# Mutating a nanobody against an RNA-binding protein of the Terrabacteria group

The surface this nanobody covers has two parts: an acidic, largely helical stretch, and a neighboring patch where tyrosines and methionines meet the target's N-terminal segment. The target is an RNA-binding protein from the Terrabacteria group, possibly a single domain of it. All complexes described here are computer models, and all binding outcomes are predictions drawn from them.

Target sequence: MQHTMTLQPKPFERIRKGQKTIEMRLYDSKRRQIQPGDTILFTCTASPYDTLTVQVQSLHIFPDFAALYAALPLTACGYTEEELPTASPDDMTQYYTPTQQKQCGVVGIRIVLMKSSCSDRPAQNAISC

Starting nanobody: QVQLVETGGGLVQAGGSLRLSCAASGNISGILVRGWYRQAPGKQRELVAAIRFNGKLIYADSVQGRFTISRDNAKNAVYLQMNSLTPEDTAVYFCNARLGIIETPFNTETYWGQGTQVTVSS

The predicted pose of the binder on its target:
């Protein structure tokens, strides 16, 4: 099954470069449909024809982001080495309230990049990104 | 867009003190953390001190007890008070801000100042 999600340029580029291999989300009704072996099509908000296709390797479910941050490698989740000393699960509360986390749980989705497409070359034939 | 400007660097004798200032301008809504990093020649840039949006303080072990980070939210400024300086503190000091961008999960923007040189002579 293929799922679709949107990313901002920074997390999009980190997945494209292999620096981010775990996507963090609320374990809501949409994410509860994701299974290992499924694919995710990511689109970039700043460049809507840019896409990444990843395969889901595993799902890691936690009661909240505090538990996720204690268990998973944060560089794989999208932090840079420079950011690690200041990383905190509180960074996720701007997206997901504590109430939402308690109600739904949270998920780390381990992914592998399958292919990418680059919109800054849509008019050029036979050129891959 | 956020701009960060450092001031207060310079030359100081070992055992001395300096106070760095970092003024922020532009849209600063959504700040998660502000801090100071430093980079000595031939070394990787490292965290010195940070203050999170909720007031939690973070210090590198090498500066604990000597440096103090503080903020003035009314002026959109962050300060680094550096006491008991040693030649090992010689570096370019960069202020930093990480902001959350709400439109998609775990999207952050990181802004850096231009850097200010701190030189501690023996």
């Amino acid at each position: 099954m293929q799922h679709t999600m949107t990313l901002q340029p920074k997390p999009f580029e980190r997945i494209r470069k292999g620096q981010k291999t775990i996507e963090m989300r609320l374990y809501d009704s949409k994410r509860r449909q994701i299974q290992p072996g499924d694919t995710i099509l990511f689109t970039c908000t700043a460049s809507p024809y840019d896409t990444l296709t990843v395969q889901v390797q595993s799902l890691h479910i936690f009661p909240d982001f505090a538990a996720l941050y204690a268990a998973l490698p944060l560089t794989a989740c999208g932090y840079t080495e420079e950011e690690l000393p200041t990383a905190s699960p509180d960074d996720m509360t701007q997206y997901y309230t504590p109430t939402q986390q308690k109600q739904c749980g949270v998920v780390g989705i381990r992914i592998v990049l399958m292919k990418s497409s680059c919109s800054d070359r849509p008019a050029q034939n036979a050129i891959s990104c | 867009q956020v701009q960060l400007v450092e001031t207060g660097g310079g030359l100081v004798q070992a055992g001395g003190s300096l106070r760095l200032s970092c003024a922020a301008s532009g849209n600063i809504s959504g700040i998660l953390v502000r801090g100071w990093y430093r980079q000595a020649p031939g070394k990787q840039r490292e965290l010195v001190a940070a203050i999170r949006f909720n007031g939690k303080l973070i210090y590198a072990d090498s500066v604990q007890g000597r440096f103090t980070i503080s903020r003035d939210n009314a002026k959109n400024a962050v300060y680094l008070q550096m006491n008991s300086l040693t030649p090992e503190d010689t570096a370019v000091y960069f202020c930093n801000a990480r902001l959350g961008i709400i439109e998609t999960p775990f999207n952050t923007e990181t802004y850096w100042g231009q850097g200010t040189q701190v030189t501690v002579s023996s």

Numbering runs sequentially along each chain rather than by an antibody scheme. Initially, the binder's Arg45 forms a salt bridge with target Glu82, and its Arg52 and Arg98 do so with target Asp91. In the binder's CDR3 loop, Phe106 rests against target Met24, Gly78, Tyr79 and Met92. Each candidate is made from, and compared with, the best design so far, called the working design.

## Glycine 100 to alanine

Gly100, in the binder's CDR3, only grazes target Gln94. The alanine variant is predicted to bind far better and becomes the working design. The new methyl group rests against Gln94, and binder Thr104 reaches target Leu7, although binder Ile101 loses its backbone hydrogen bond to target Tyr95. Alanine probably fills a small gap while restraining a flexible loop.

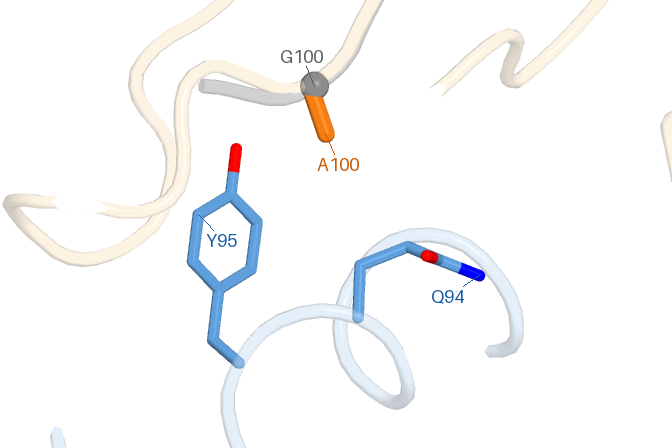
Glycine 100 to alanine beside target Gln94 and Tyr95, with the old residue gray, the new one orange and the target blue. The close-ups each come from a single predicted structure, whose polar contacts are dashed; a bond that most other predictions lack is treated as absent in the text.

## Isoleucine 58 to tyrosine

Ile58, in the binder's CDR2, lies against target Thr86. Tyrosine here is a predicted setback for binding. Its ring meets the same threonine and finds no new partner, so the extra bulk may simply fit less well.

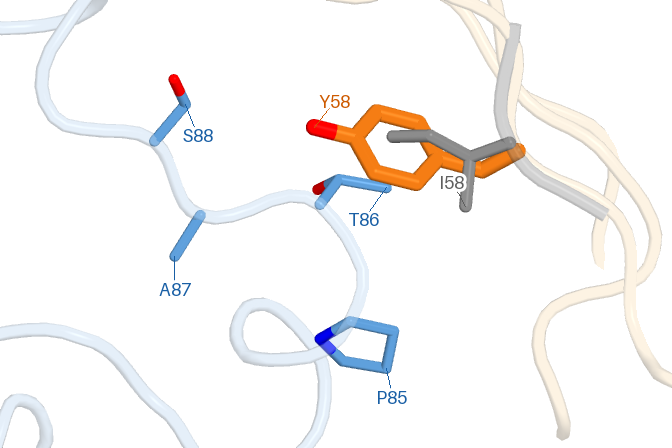
Isoleucine 58 to tyrosine near target Pro85, Thr86 and Ser88.

## Isoleucine 101 to serine and phenylalanine 106 to lysine

In CDR3, Ile101 brushes target Tyr95, while Phe106 contacts target Met24, Gly78, Tyr79 and Met92. The pair's computed effect on binding is unfavorable. Ser101 hydrogen-bonds to target Gln8 and, through its backbone, Tyr95. Lys106 forms a salt bridge with target Glu23, but loses Gly78 and Tyr79 and approaches the positive Arg25. Placing a charge in this mostly nonpolar site is a plausible cause, though the mutations are not separated.

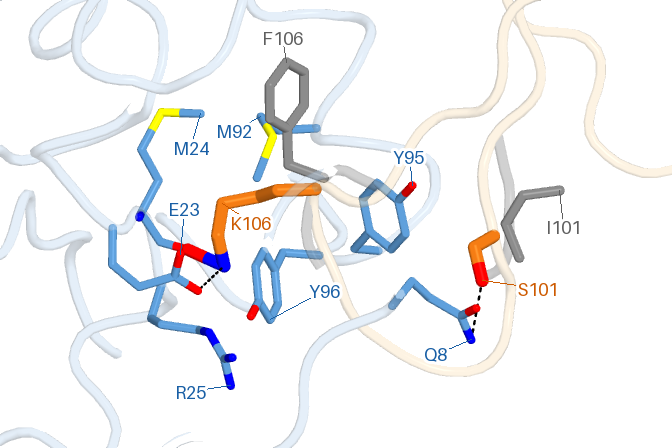
Serine 101 and lysine 106 among target Gln8, Glu23, Met24, Arg25, Met92 and Tyr95.

## Alanine 100 to asparagine and asparagine 107 to valine

Binder Ala100 touches target Gln94; binder Asn107 touches target Gln8 and Pro11, and its backbone bonds to Tyr95. Predicted affinity after both mutations falls below that of the working design. Val107 keeps the old contacts, and Asn100 adds hydrogen bonds to target Gln94, Tyr95 and the Asp91 backbone. These may not repay the cost of taking an amide out of water, but either mutation could be responsible.

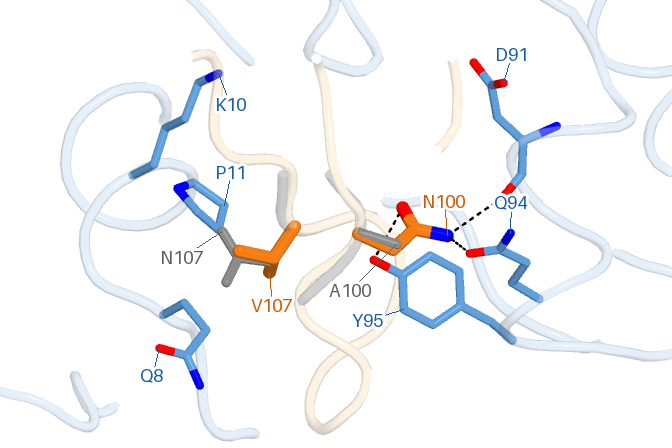
Asparagine 100 and valine 107 with target Gln8, Pro11, Asp91, Gln94 and Tyr95.

## Proline 105 to isoleucine

Pro105, in CDR3, sits against target Arg25 and Tyr96. The isoleucine variant is expected to bind worse. It trades Tyr96 for target Leu7, while neighboring binder Thr104 loses Leu7 and its hydrogen bond to the target's Gln8 backbone. A bulky, branched side chain seems to displace this part of the loop.

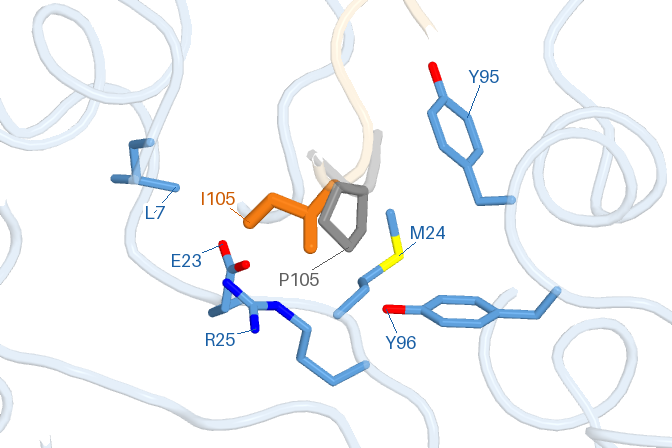
Proline 105 to isoleucine near target Leu7, Arg25 and Tyr96.

## Alanine 100 to phenylalanine

This candidate replaces the binder methyl group that meets target Gln94. In the model, phenylalanine is a setback for binding. The ring still contacts only Gln94, while binder Asn107 gains a hydrogen bond to target Gln8 and leaves Pro11. The site apparently offers no pocket for a large ring.

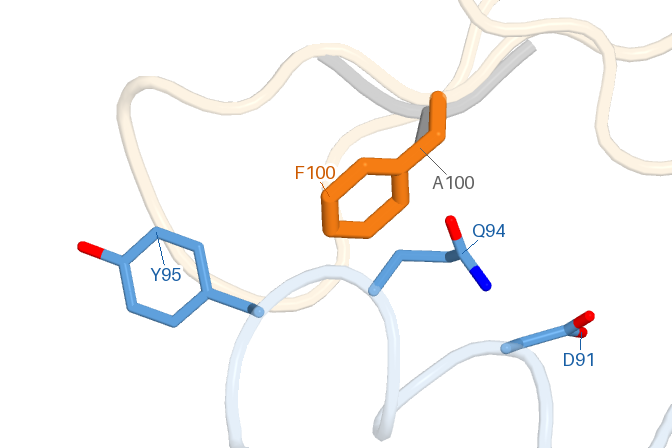
Alanine 100 to phenylalanine beside target Asp91, Gln94 and Tyr95.

## Asparagine 54 to phenylalanine and isoleucine 58 to leucine

In CDR2, Asn54 hydrogen-bonds to target Asp90 and Ile58 touches target Thr86. Together the mutations have an unfavorable predicted effect. Leu58 retains Thr86, but Phe54 makes no lasting contact, and binder Phe53 also leaves Asp90. Losing this hold on the aspartate is the likelier explanation, although leucine may contribute.

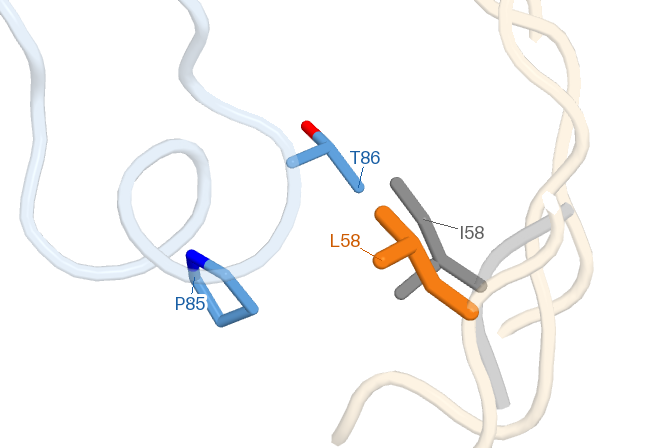
Isoleucine 58 to leucine beside target Pro85 and Thr86.

## Threonine 108 to valine

Thr108, in CDR3, lies at the fringe of target Lys10 and Tyr95. With valine, computed affinity stands below that of the working design. Valine is equally peripheral, but binder Thr104 loses its hold on target Gln8. Since the two side chains have similar shapes, the hydroxyl may help organize the loop; direct contacts do not explain the result.

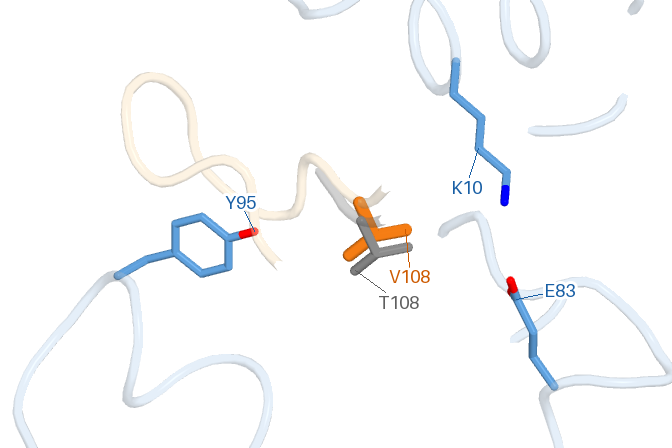
Threonine 108 to valine near target Lys10, Glu83 and Tyr95.

## Leucine 32 to phenylalanine

Leu32, in CDR1, leans on target Asp91 and Gln94. The phenylalanine variant is predicted to bind worse. It keeps both partners, but binder Arg98 loses its salt bridge to target Asp91 and its hydrogen bond to the Thr86 backbone, and binder Phe53 leaves target Asp90. The ring probably crowds this polar network.

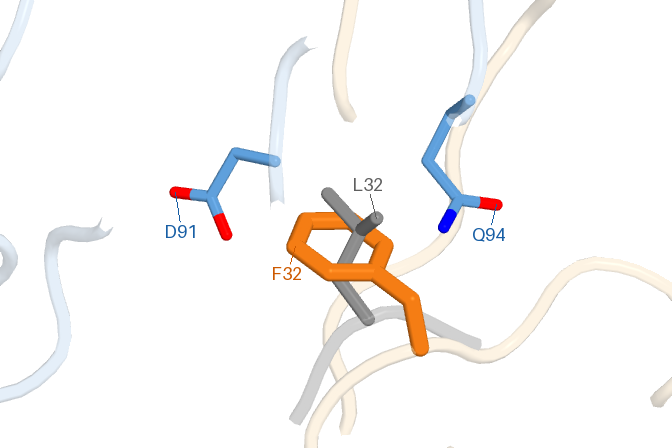
Leucine 32 to phenylalanine against target Asp91 and Gln94.

## Arginine 52 to tyrosine and proline 105 to isoleucine

Arg52, in CDR2, hydrogen-bonds to the target's Thr86 backbone, touches Ser88 and pairs with Asp91; binder Pro105 meets target Arg25 and Tyr96. The combination is a large predicted setback. Tyr52 preserves the hydrogen bond but cannot form the salt bridge, and Ile105 again swaps Tyr96 for Leu7. Isoleucine alone costs less, which suggests that replacing the arginine adds to the loss.

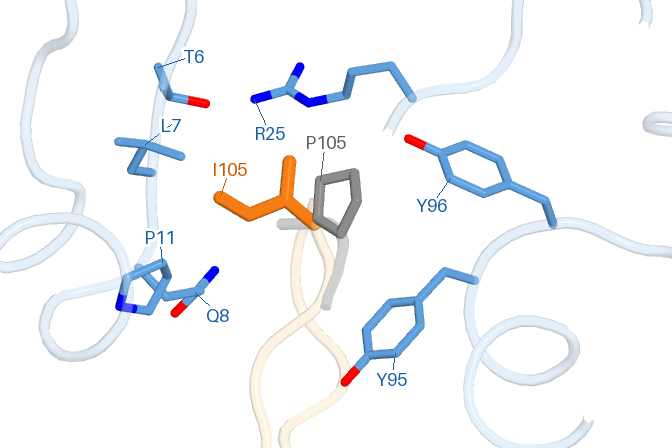
Proline 105 to isoleucine near target Leu7, Gln8, Arg25 and Tyr96.

## Asparagine 107 to leucine

Binder Asn107 contacts target Gln8 and Pro11, with a backbone bond to Tyr95. Leucine's modeled effect on binding is unfavorable. It keeps these contacts and adds target Lys10, yet binder Glu103 and Arg98 lose hydrogen bonds to target Gln8 and the Thr86 backbone, respectively. A large nonpolar group here may push the loop out of position.

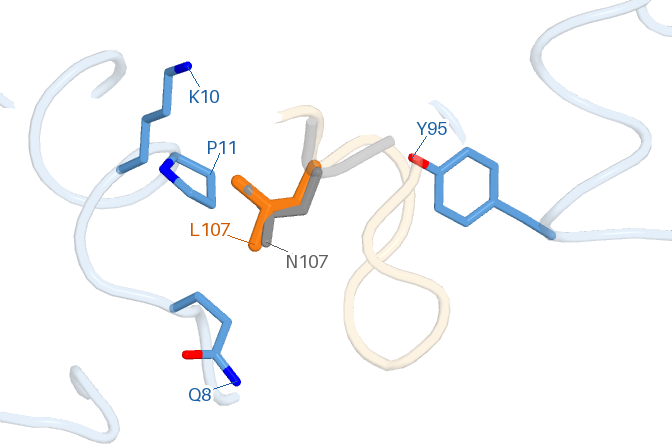
Asparagine 107 to leucine among target Gln8, Lys10, Pro11 and Tyr95.

## Arginine 52 to histidine and alanine 100 to glutamine

Binder Arg52 engages target Thr86, Ser88 and Asp91, and binder Ala100 meets target Gln94. Expected affinity after these mutations is lower than the working design's. His52, shorter and mostly uncharged, keeps Thr86 and Ser88 but not the salt bridge. Gln100 only skims Gln94, and binder Asn107 loses its backbone bond to target Tyr95. Both mutations could plausibly contribute.

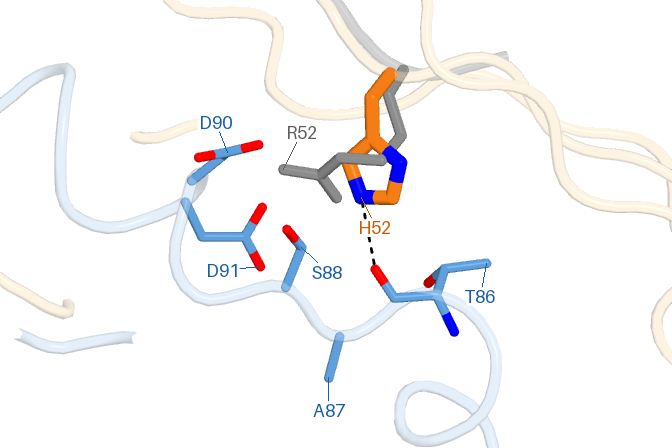
Arginine 52 to histidine near target Thr86, Ser88 and Asp91.

## Isoleucine 31 to phenylalanine

Ile31, in CDR1, has no persistent contact with the target. The phenylalanine variant is predicted to bind about as well and is not retained. The ring also stays clear of the target, which presumably explains the indifference.

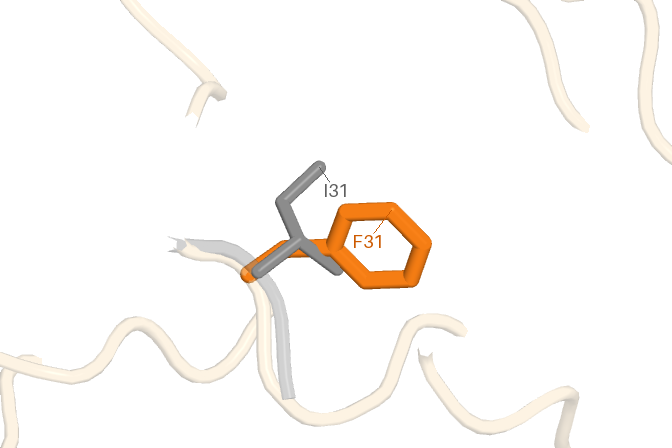
Isoleucine 31 to phenylalanine, with no target residue close enough to draw.

## Proline 105 to glycine and asparagine 107 to serine

Binder Pro105 lies against target Arg25 and Tyr96, and binder Asn107 against target Gln8 and Pro11. Introduced together, the mutations are a predicted improvement, and this candidate becomes the working design. Gly105 touches the target only lightly, while Ser107 keeps asparagine's contacts, including the backbone bond to target Tyr95. Binder Phe106 trades target Gly78 for Tyr95, and binder Ile101 reaches Gln8. Smaller residues on either side may let the phenylalanine settle better, though neither can be credited alone.

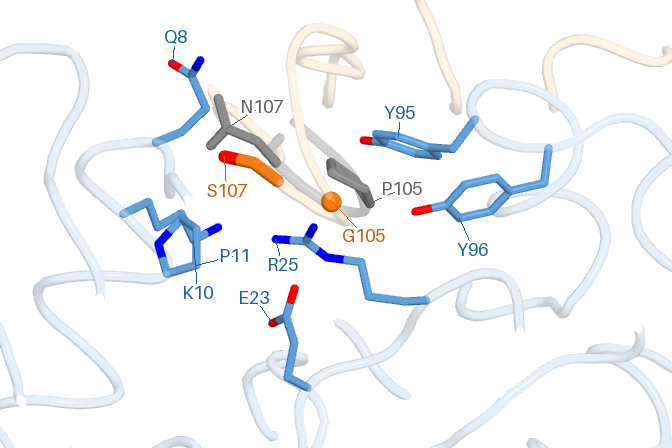
Glycine 105 and serine 107 with target Gln8, Pro11, Arg25, Tyr95 and Tyr96.

## Alanine 100 to proline

Binder Ala100 now touches both Gln94 and Tyr95 of the target. Proline has essentially no computed effect on binding, so alanine stays. Proline keeps both contacts, consistent with a site that suits a compact residue with less backbone freedom than glycine.

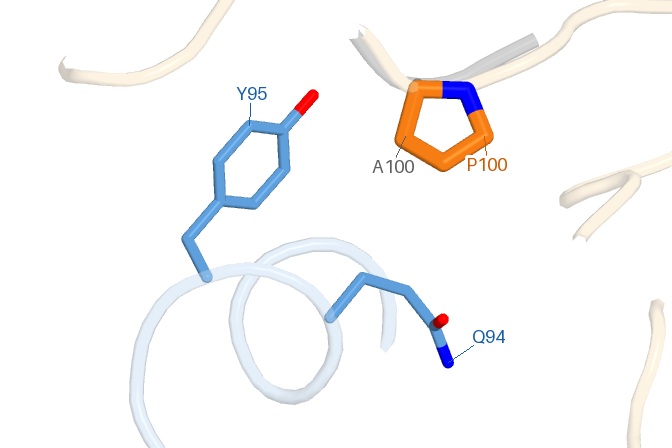
Alanine 100 to proline against target Gln94 and Tyr95.

## Threonine 104 to glycine and threonine 110 to asparagine

In CDR3, Thr104 now touches target Thr6, and Thr110 hydrogen-bonds to target Glu83. Predicted affinity after both mutations is about level with the working design, which is kept. Asn110 preserves the Glu83 bond, and Gly104 forms a backbone-to-backbone hydrogen bond with target Gln8, while binder Glu103 loses its bond to that residue. Gains and losses may roughly cancel.

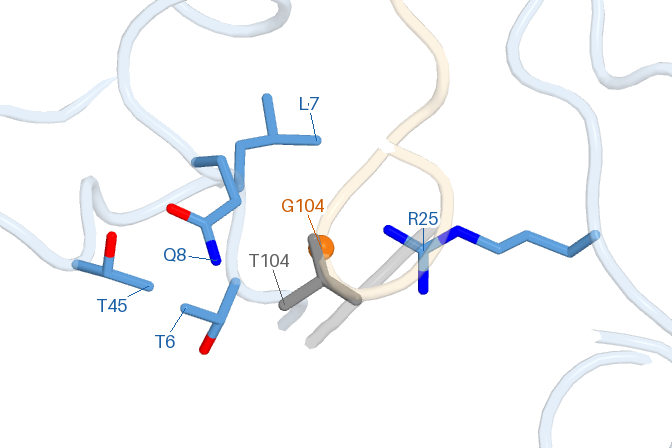
Threonine 104 to glycine near target Thr6, Leu7 and Gln8.

## Arginine 52 to serine and serine 107 to leucine

Binder Arg52 holds target Thr86, Ser88 and Asp91; binder Ser107 meets target Gln8, Pro11 and Tyr95. The double variant is predicted to bind far worse. Ser52 makes no stable contact. Leu107 shifts toward target Lys10, Arg14 and Gly78, losing Gln8 and the backbone bond to Tyr95. Both regions of the interface appear weakened, despite a new salt bridge from binder Glu109 to target Lys10.

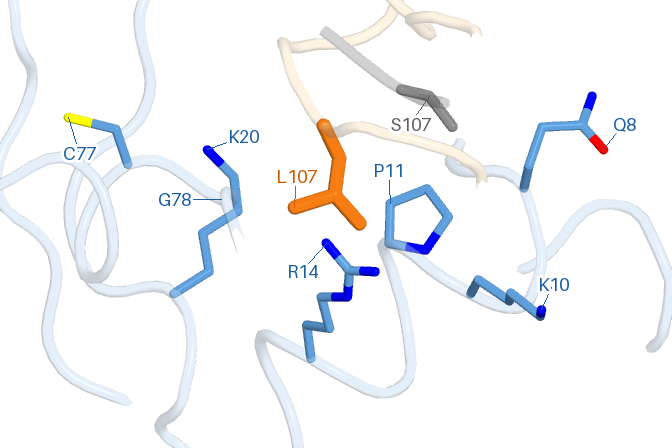
Serine 107 to leucine near target Lys10, Pro11, Arg14 and Gly78.

## What the target wants from a binder

The best design carries three mutations: glycine 100 to alanine, proline 105 to glycine and asparagine 107 to serine. It is predicted to bind far better than the starting nanobody, and its interface is modeled with confidence.

Best design: QVQLVETGGGLVQAGGSLRLSCAASGNISGILVRGWYRQAPGKQRELVAAIRFNGKLIYADSVQGRFTISRDNAKNAVYLQMNSLTPEDTAVYFCNARLAIIETGFSTETYWGQGTQVTVSS

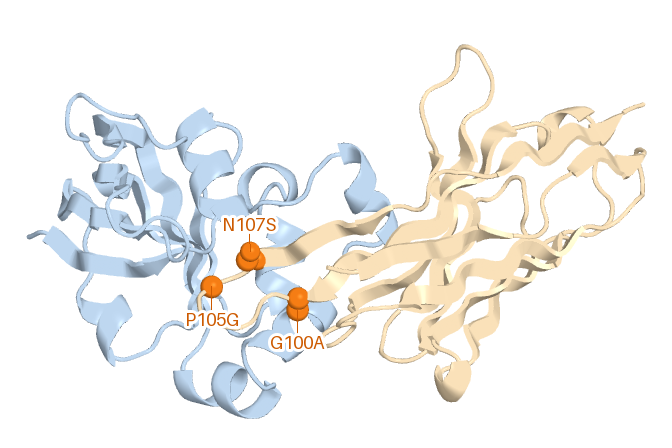
The whole complex, with the target pale blue, the binder pale orange and the mutated side chains as orange spheres.

Along the acidic stretch, the predictions favor positive charges and hydrogen-bond donors. Binder Arg52 and Arg98 pair with target Asp91, Asn54 and Lys56 engage Asp90, and framework Tyr37, Arg45 and Trp112 surround Glu82. Of these, only positions 52 and 54 are varied, always alongside another mutation, and each such candidate is predicted to bind worse. Nearby, the binder's aliphatic Leu32 and Ile58 are preferred to the aromatic replacements tried.

In CDR3, the models favor alanine or proline at 100, facing target Gln94 and Tyr95, and threonine over valine at 108. They also appear to favor phenylalanine at 106, set among target Met24, Tyr79, Met92 and Tyr95 and flanked by the small pair Gly105 and Ser107.

The predictions argue against bulk at binder positions 100, 105 and 107 and, less certainly, against a positive charge at 106 or the loss of arginine at 52. On this surface, an added contact often brings no predicted benefit when neighboring residues give up theirs.